Interviewer: What is the target?

Designer: A THAP-type domain-containing protein from the aphid Macrosiphum euphorbiae, possibly just one domain of it. Our binder is a nanobody.

Interviewer: Here is the target sequence: MPSNNCAVIGCDTKYTDKHIIRHRFPKDEETCGVWVQKSGNNNLLNKSPLQIFNYYIICEKHFDASCSTPGFKKLIRGSIPTLNLPGYSSGYSLAKKKKSN

And the starting nanobody: DVQLVESGGGLVQPGGSLRLSCAASESISRFFLMAWYRQGPGEQRELVAVIFLDGNTTYADSVKGRFTISRDNAKNMVYLLMSNLRPEDTAVYYCNRMATDPWGQGTQVTVSS

Backbone model:
Amino acid sequence: MPSNNCAVIGCDTKYTDKHIIRHRFPKDEETCGVWVQKSGNNNLLNKSPLQIFNYYIICEKHFDASCSTPGFKKLIRGSIPTLNLPGYSSGYSLAKKKKSN
Amino acid sequence: DVQLVESGGGLVQPGGSLRLSCAASESISRFFLMAWYRQGPGEQRELVAVIFLDGNTTYADSVKGRFTISRDNAKNMVYLLMSNLRPEDTAVYYCNRMATDPWGQGTQVTVSS
Repeated sequence: MPSNNCAVIGCDTKYTDKHIIRHRFPKDEETCGVWVQKSGNNNLLNKSPLQIFNYYIICEKHFDASCSTPGFKKLIRGSIPTLNLPGYSSGYSLAKKKKSN
Repeated sequence: DVQLVESGGGLVQPGGSLRLSCAASESISRFFLMAWYRQGPGEQRELVAVIFLDGNTTYADSVKGRFTISRDNAKNMVYLLMSNLRPEDTAVYYCNRMATDPWGQGTQVTVSS
């Protein structure tokens, strides 16, 4: 069973928080790698996607609400964390960042 | 399975330089990251450097400022330029996409006076 500790560096979620939904890393290498990079957790870079899937989670606060299915509290396949991440930029003008992606 | 062939290792004096190469059997542009790892005698394999698909890099503290990871997607190659080598850099060096089986045979780097 994976740890209840959130893999995102700087996350204040405690492993004892009973009402926080925790999501396993995907087994898919590409998506797993994105989660690892977004997490800022360099310890995960020395582990395989299977090892990460088996032992690590990212808590729900790091995913936009559109990533979750209501009622079942599961992520839509392909979701990536985007919220409350280490090194996340703030204060940038929307006008200068507007791009199609 | 992706086959990986490391090369470019050898015997070098402290302070010297080497460039390691990694040839992959599949396009490395498919992988979100490529990385170099190393394993010294009697030690566990450790991360050395990572290059992400977006070009960002991360290095182990012990090699920062001395090693540079790069990739050439057109040639399907990953490189590790090692400068100012120290005896503690002696190890078998491996490339991989995310510590994923199978591994290549690696290439031996020996730093000795």

Where do they meet?

Designer: On a largely helical target surface including Glu29, Gly33, Gln37, Leu45 and Pro49, plus the loop from Asn46 to Ser48. Nanobody numbering is sequential, not an antibody scheme. All structures and outcomes here are computed, and none has been checked by experiment.

Interviewer: With F32L+M98F, is the binder predicted to become less sticky?

Designer: Yes, less sticky, so the start remains the running best. In CDR1, Leu32 reaches the target's Glu30 but gives up Phe32's contact with Gln37. In CDR3, Phe98 touches more of the target than methionine, adding Glu29, Leu45 and Ile52 while losing Val36. A wider footprint need not mean a better fit.

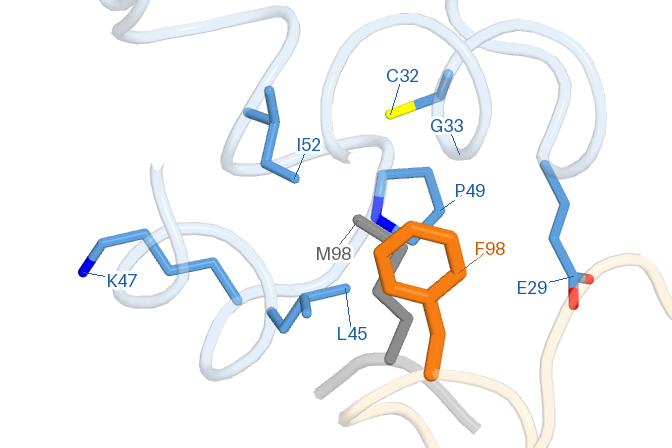
M98F near target Cys32, Leu45 and Pro49, with the old side chain gray, the new orange and target residues blue. In every panel, a dashed line is a polar contact in that particular model; the discussion ignores those that don't recur across predictions.

Interviewer: Before I order F32H+R97Y, is it expected to hurt binding?

Designer: No, it is predicted to help, and becomes the running best. His32 keeps phenylalanine's packing against the target's Gly33, Val34 and Gln37, and its polar ring adds a hydrogen bond to Gln37. Tyr97 in CDR3 still lies against target Glu29, without arginine's salt bridge. The hydrogen bond may matter, but both substitutions arrive together.

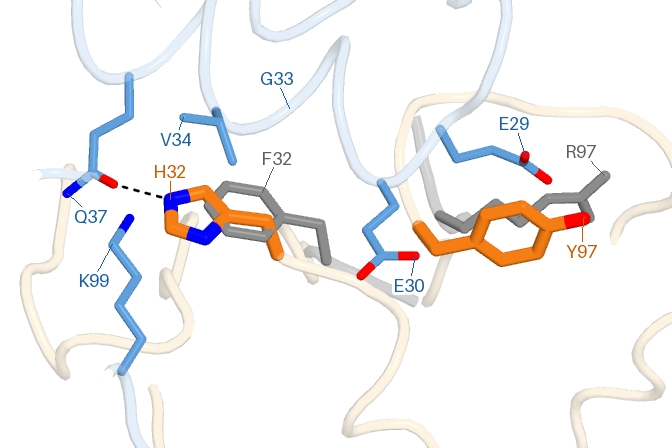
F32H and R97Y with target Glu29, Gly33, Val34 and Gln37.

Interviewer: Does R30L+V50T undermine what the running best does well?

Designer: Yes, severely: the model cannot settle on a pose. Arg30 in CDR1 only grazes the target's Glu30, while Val50 in CDR2 rests against target Leu45. Losing a positive charge near glutamates could hurt, as could putting a hydroxyl against leucine.

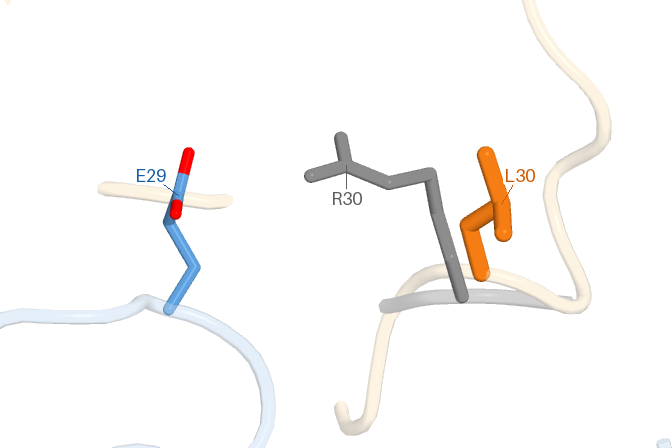
R30L near target Glu29, with the variant overlaid on the earlier pose.

Interviewer: Does H32Y+Y97R make the modelled binder less sticky?

Designer: No, about equally sticky, and the running best stays. Tyr32 reproduces histidine's packing and hydrogen bond to target Gln37, and Arg97 restores the salt bridge to target Glu29. This variant differs from the start only at position 32, which suggests that a hydrogen-bonding ring there is useful in itself.

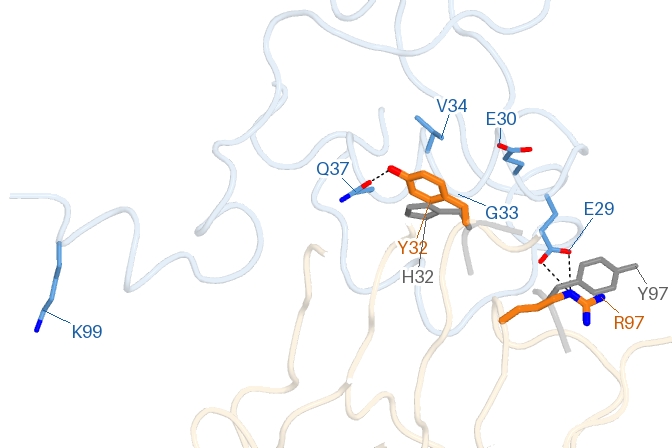
H32Y and Y97R with target Glu29, Gly33, Val34 and Gln37.

Interviewer: Would ordering H32F+M98L cost us binding?

Designer: Yes, predicted binding suffers greatly. Phe32 keeps the packing but cannot hydrogen-bond to target Gln37. Branched Leu98 holds the target's Pro49 and gains Leu45, but leaves Glu29, Cys32 and Gly33. Methionine's flexible chain may follow that helix better.

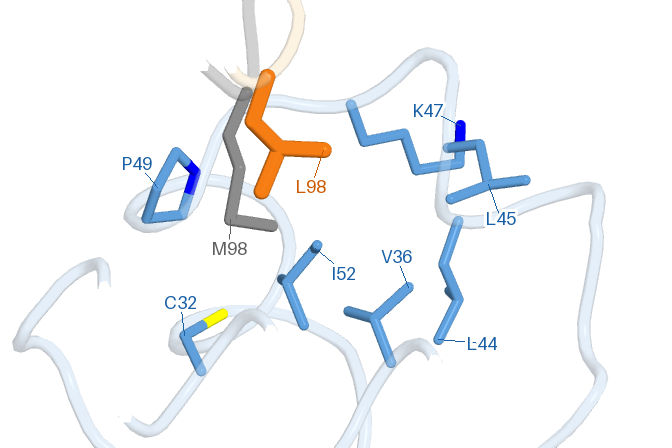
M98L among target Cys32, Leu45 and Pro49.

Interviewer: Does F52Q+D54Y undercut the running best?

Designer: Yes, heavily, and no reliable pose emerges. Both positions are in CDR2, where Phe52 lies against the target's Gln37 and Leu45, and Asp54 hydrogen-bonds to Gln37. Removing the ring and the small acid together plausibly dismantles that arrangement.

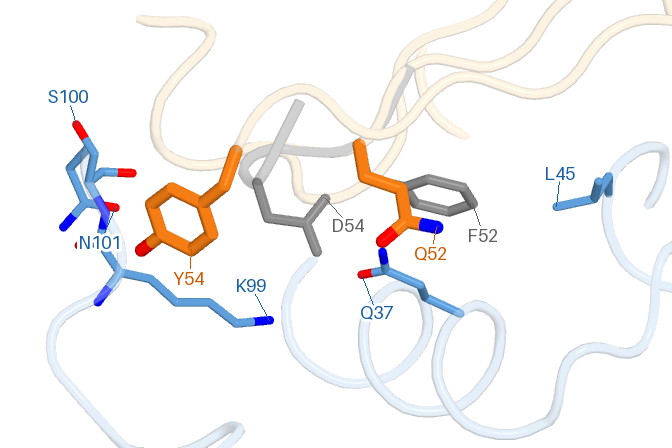
F52Q and D54Y near target Gln37 and Leu45, with the variant overlaid on the earlier pose.

Interviewer: Is L53T+Y97F predicted to be less sticky?

Designer: No, about the same, so neither substitution is kept. CDR2 position 53 makes no consistent target contact either way. Phe97 rests on target Glu29 as tyrosine does, and the binder's Phe31 joins it. The tyrosine hydroxyl seems dispensable.

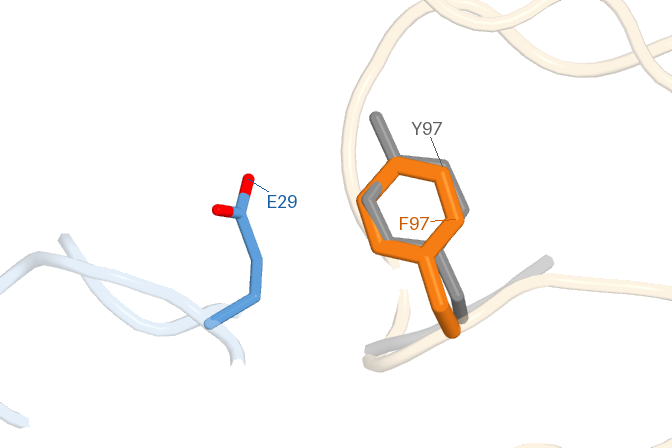
Y97F beside target Glu29.

Interviewer: Before I order F52S+Y97H, does it hurt binding?

Designer: Yes, the predicted loss is large. Little Ser52 scarcely reaches the target's Gln37 and loses Leu45. His97 keeps its contact with target Glu29 and adds a hydrogen bond, so I suspect the missing ring at 52, though it isn't isolated.

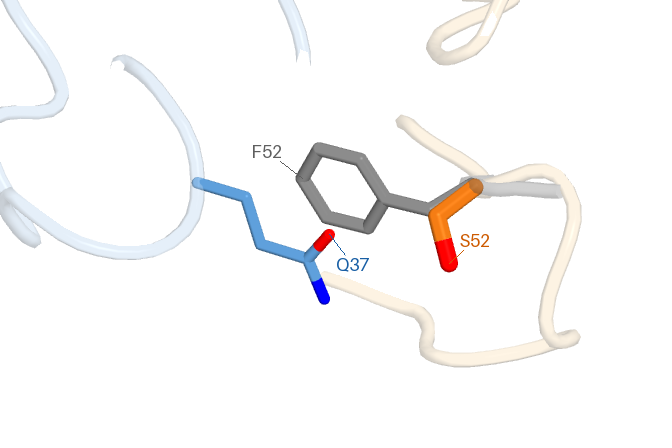
F52S near target Gln37, with the old binder overlaid on the new pose.

Interviewer: Does S29N+R30I undermine the running best?

Designer: Yes, badly, leaving no trustworthy pose. In CDR1, Ser29 has no stable target contact and Arg30 only brushes target Glu30, so contacts explain little. Both variants replacing Arg30 with a hydrophobic residue lose the pose, hinting at a role for its charge or for loop shape.

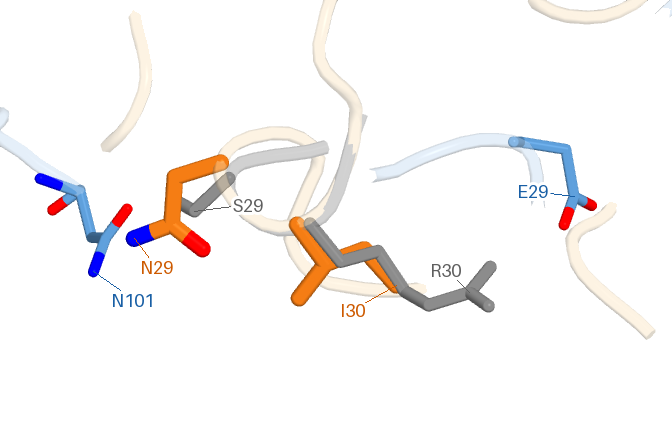
S29N and R30I near target Glu29, with the variant overlaid on the earlier pose.

Interviewer: With T58V+T100Q, does predicted stickiness fall?

Designer: No, it rises, and this becomes the running best. In CDR2, Val58 replaces threonine's hydroxyl with a methyl, a plausibly better match for target Leu45, which both touch. In CDR3, the longer Gln100 settles against target Pro49, which threonine only skims. The binder's Phe31 also gains contact with target Glu29. Either substitution could be responsible.

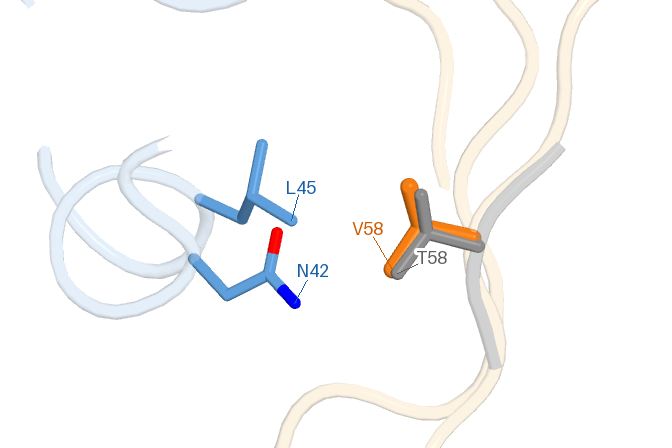
T58V beside target Asn42 and Leu45.

Interviewer: If I order F31L+M98Q, should I expect weaker binding?

Designer: Yes, much weaker by prediction, with no dependable pose. Phe31 lies against the target's Glu29, and Met98 spans Glu29, Cys32, Gly33 and Pro49. Glutamine is similar to methionine in length, but its polar amide may suit that mostly nonpolar patch poorly. Leu31 could contribute too.

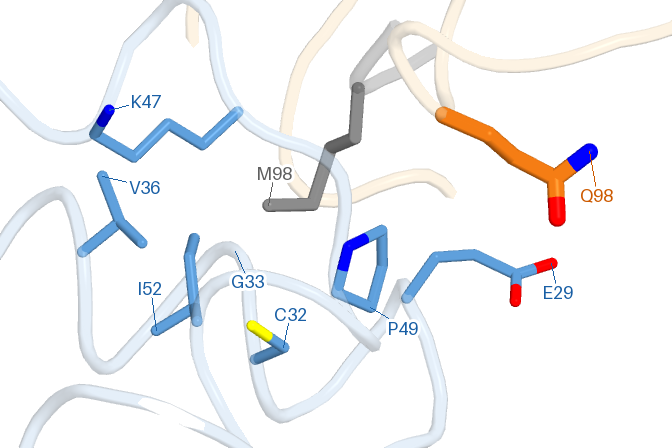
M98Q near target Cys32, Gly33 and Pro49, with the variant overlaid on the earlier pose.

Interviewer: Does D54Q+V58M weaken what the running best does well?

Designer: Yes, greatly, in the model. Gln54 loses aspartate's hydrogen bond and hardly meets target Gln37, while Met58 still touches target Leu45. The lost bond is the visible change, although methionine's extra bulk may also matter.

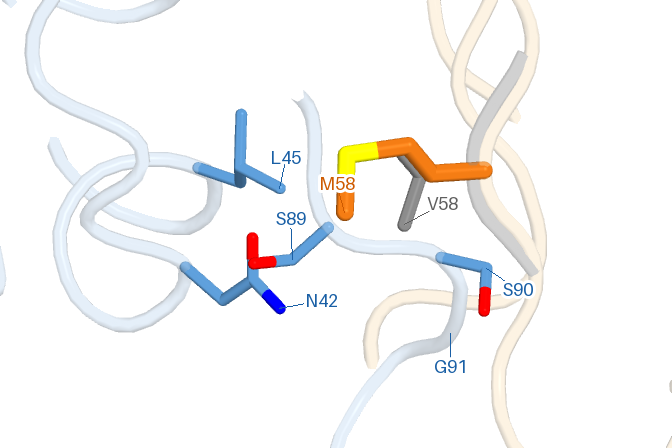
V58M near target Asn42 and Leu45, with the old binder overlaid on the new pose.

Interviewer: Is F31K+Q100H expected to be less sticky?

Designer: No, about equally sticky, so the running best stands. Lys31 keeps phenylalanine's contact with target Glu29 and adds a salt bridge, and the binder's Arg30 forms one with target Glu30. His100 retains target Pro49 and reaches Glu29. The new charge pairs bring no clear net gain, perhaps because water competes for them.

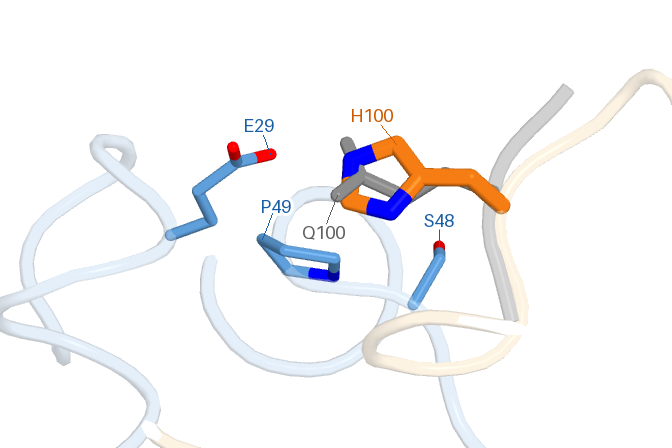
Q100H with target Glu29, Ser48 and Pro49.

Interviewer: Before H32Y+Q100R goes on the order sheet, does it hurt binding?

Designer: Yes, predicted binding drops sharply. Tyr32 preserves histidine's contacts, but Arg100 leaves target Pro49 for a salt bridge with Glu29. The binder's Phe31 and Met98 lose that glutamate, and Met98 also loses target Cys32. Since Tyr32 is tolerated in an earlier variant, arginine disturbing this packing is the likelier cause.

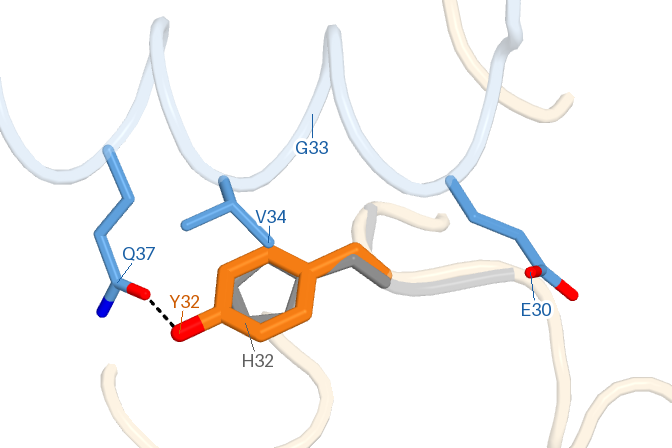
H32Y with target Gly33, Val34 and Gln37.

Interviewer: Does L33Y+F52Y undermine the running best?

Designer: No, it keeps pace in the predictions without replacing it. In CDR1, Leu33 only grazes the target's Val36 and Leu45, whereas Tyr33 sits against both and Gly33. Tyr52 keeps a ring on target Gln37. The binder's Phe31 loses target Glu29, possibly offsetting the extra packing.

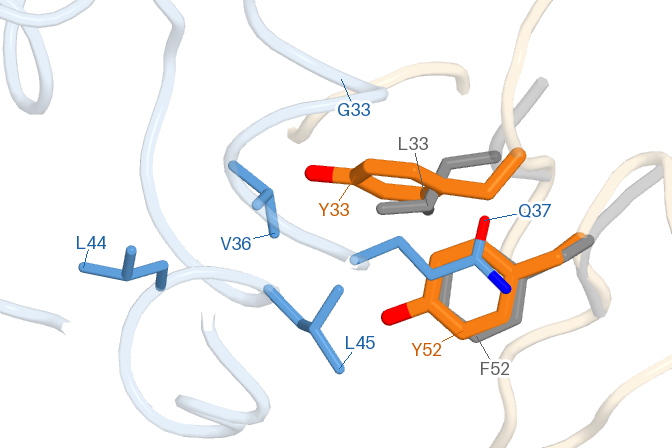
L33Y and F52Y near target Val36, Gln37 and Leu45, with the old binder overlaid on the new pose.

Interviewer: With F52Q+A99S, is the modelled binder less sticky?

Designer: Yes, far less. Gln52 still touches target Gln37 and even hydrogen-bonds to it. In CDR3, Ala99 rests on target Lys47, whereas the more polar Ser99 only brushes that loop. Either could hurt, but every variant without a ring at 52 fares poorly, suggesting a hydrogen bond cannot replace that flat surface.

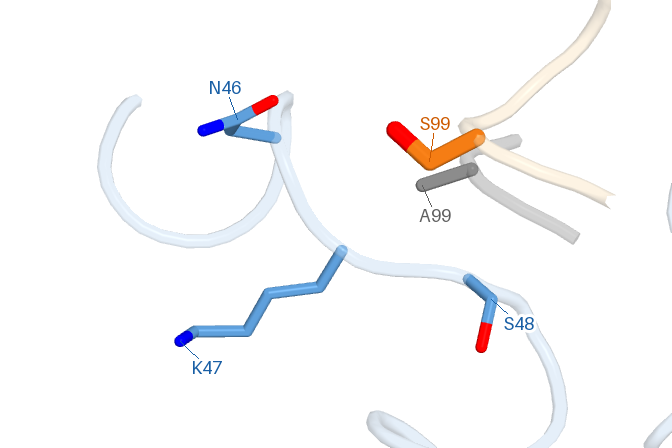
A99S beside target Asn46, Lys47 and Ser48.

Interviewer: Would ordering L33Y+D54G cost us binding?

Designer: Yes, predicted binding suffers. Tyr33 again improves on leucine's contact with the target's Gly33, Val36 and Leu45, but Gly54 has no side chain to hydrogen-bond to Gln37. As Tyr33 appears in a neutral variant, losing aspartate is the more probable cause.

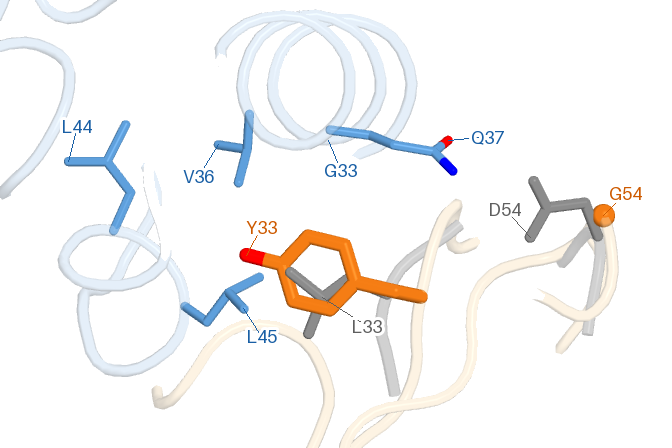
L33Y and D54G with target Gly33, Val36, Gln37 and Leu45.

Interviewer: Does H32F+Q100S undercut the running best?

Designer: Yes, by a wide predicted margin. Phe32 keeps the packing but drops the hydrogen bond to target Gln37, and short Ser100 only skims the target's Ser48 and Pro49. Each removes a contact gained earlier, and their shares can't be separated.

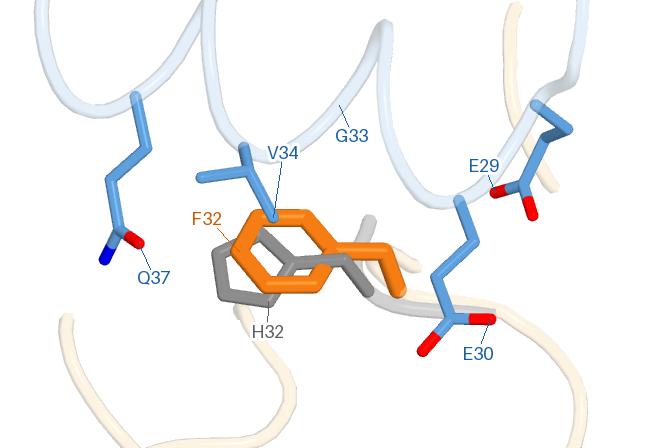
H32F with target Gly33, Val34 and Gln37.

Interviewer: Is M98T+A99L predicted to be less sticky?

Designer: Yes, much less, and the pose shifts. Thr98 keeps only the target's Glu29, losing Cys32, Gly33 and Pro49. Leu99 touches target Lys47 as alanine does. The binder's Gln100 also loses Pro49, and its framework Tyr37 loses target Asn46. Threonine may be too short, or leucine too bulky.

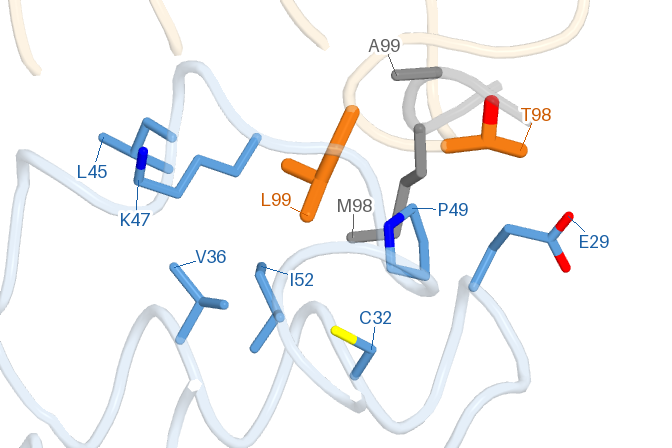
M98T and A99L near target Cys32, Lys47 and Pro49.

Interviewer: Which design is best overall?

Designer: The one carrying F32H+R97Y+T58V+T100Q. It is predicted to bind far better than the start, with moderate confidence in its interface.

Its sequence is: DVQLVESGGGLVQPGGSLRLSCAASESISRFHLMAWYRQGPGEQRELVAVIFLDGNTVYADSVKGRFTISRDNAKNMVYLLMSNLRPEDTAVYYCNYMAQDPWGQGTQVTVSS

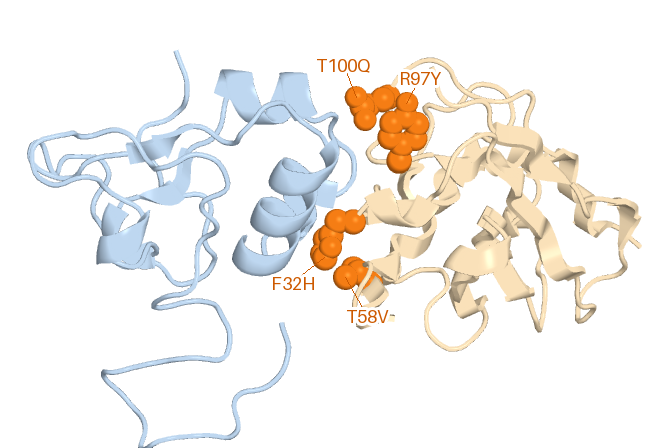
The final complex, with the target pale blue, the binder pale orange and side chains differing from the start as orange spheres.

Interviewer: So what does this target want from a binder?

Designer: Substitutions come in pairs, so these are inferences. Around the target's Gln37, the predictions favor a hydrogen-bonding ring at binder position 32, an aromatic at 52 and aspartate at 54. Against target Leu45, they favor hydrophobic side chains: the binder's Leu47, Val50 and Val58.

In CDR3, they favor Met98 spanning the target's Cys32, Gly33 and Pro49, small Ala99 against Lys47, and glutamine or histidine at 100 reaching Pro49. Near target Glu29, binder positions 31 and 97 appear to accept an aromatic or a positive side chain. Arg30, which forms a salt bridge with that glutamate in the final model, looks worth keeping.

The predictions argue against replacing Met98, removing the ring at 52, or giving up hydrogen bonds to target Gln37. They also discourage trading packing on target Pro49 for another salt bridge.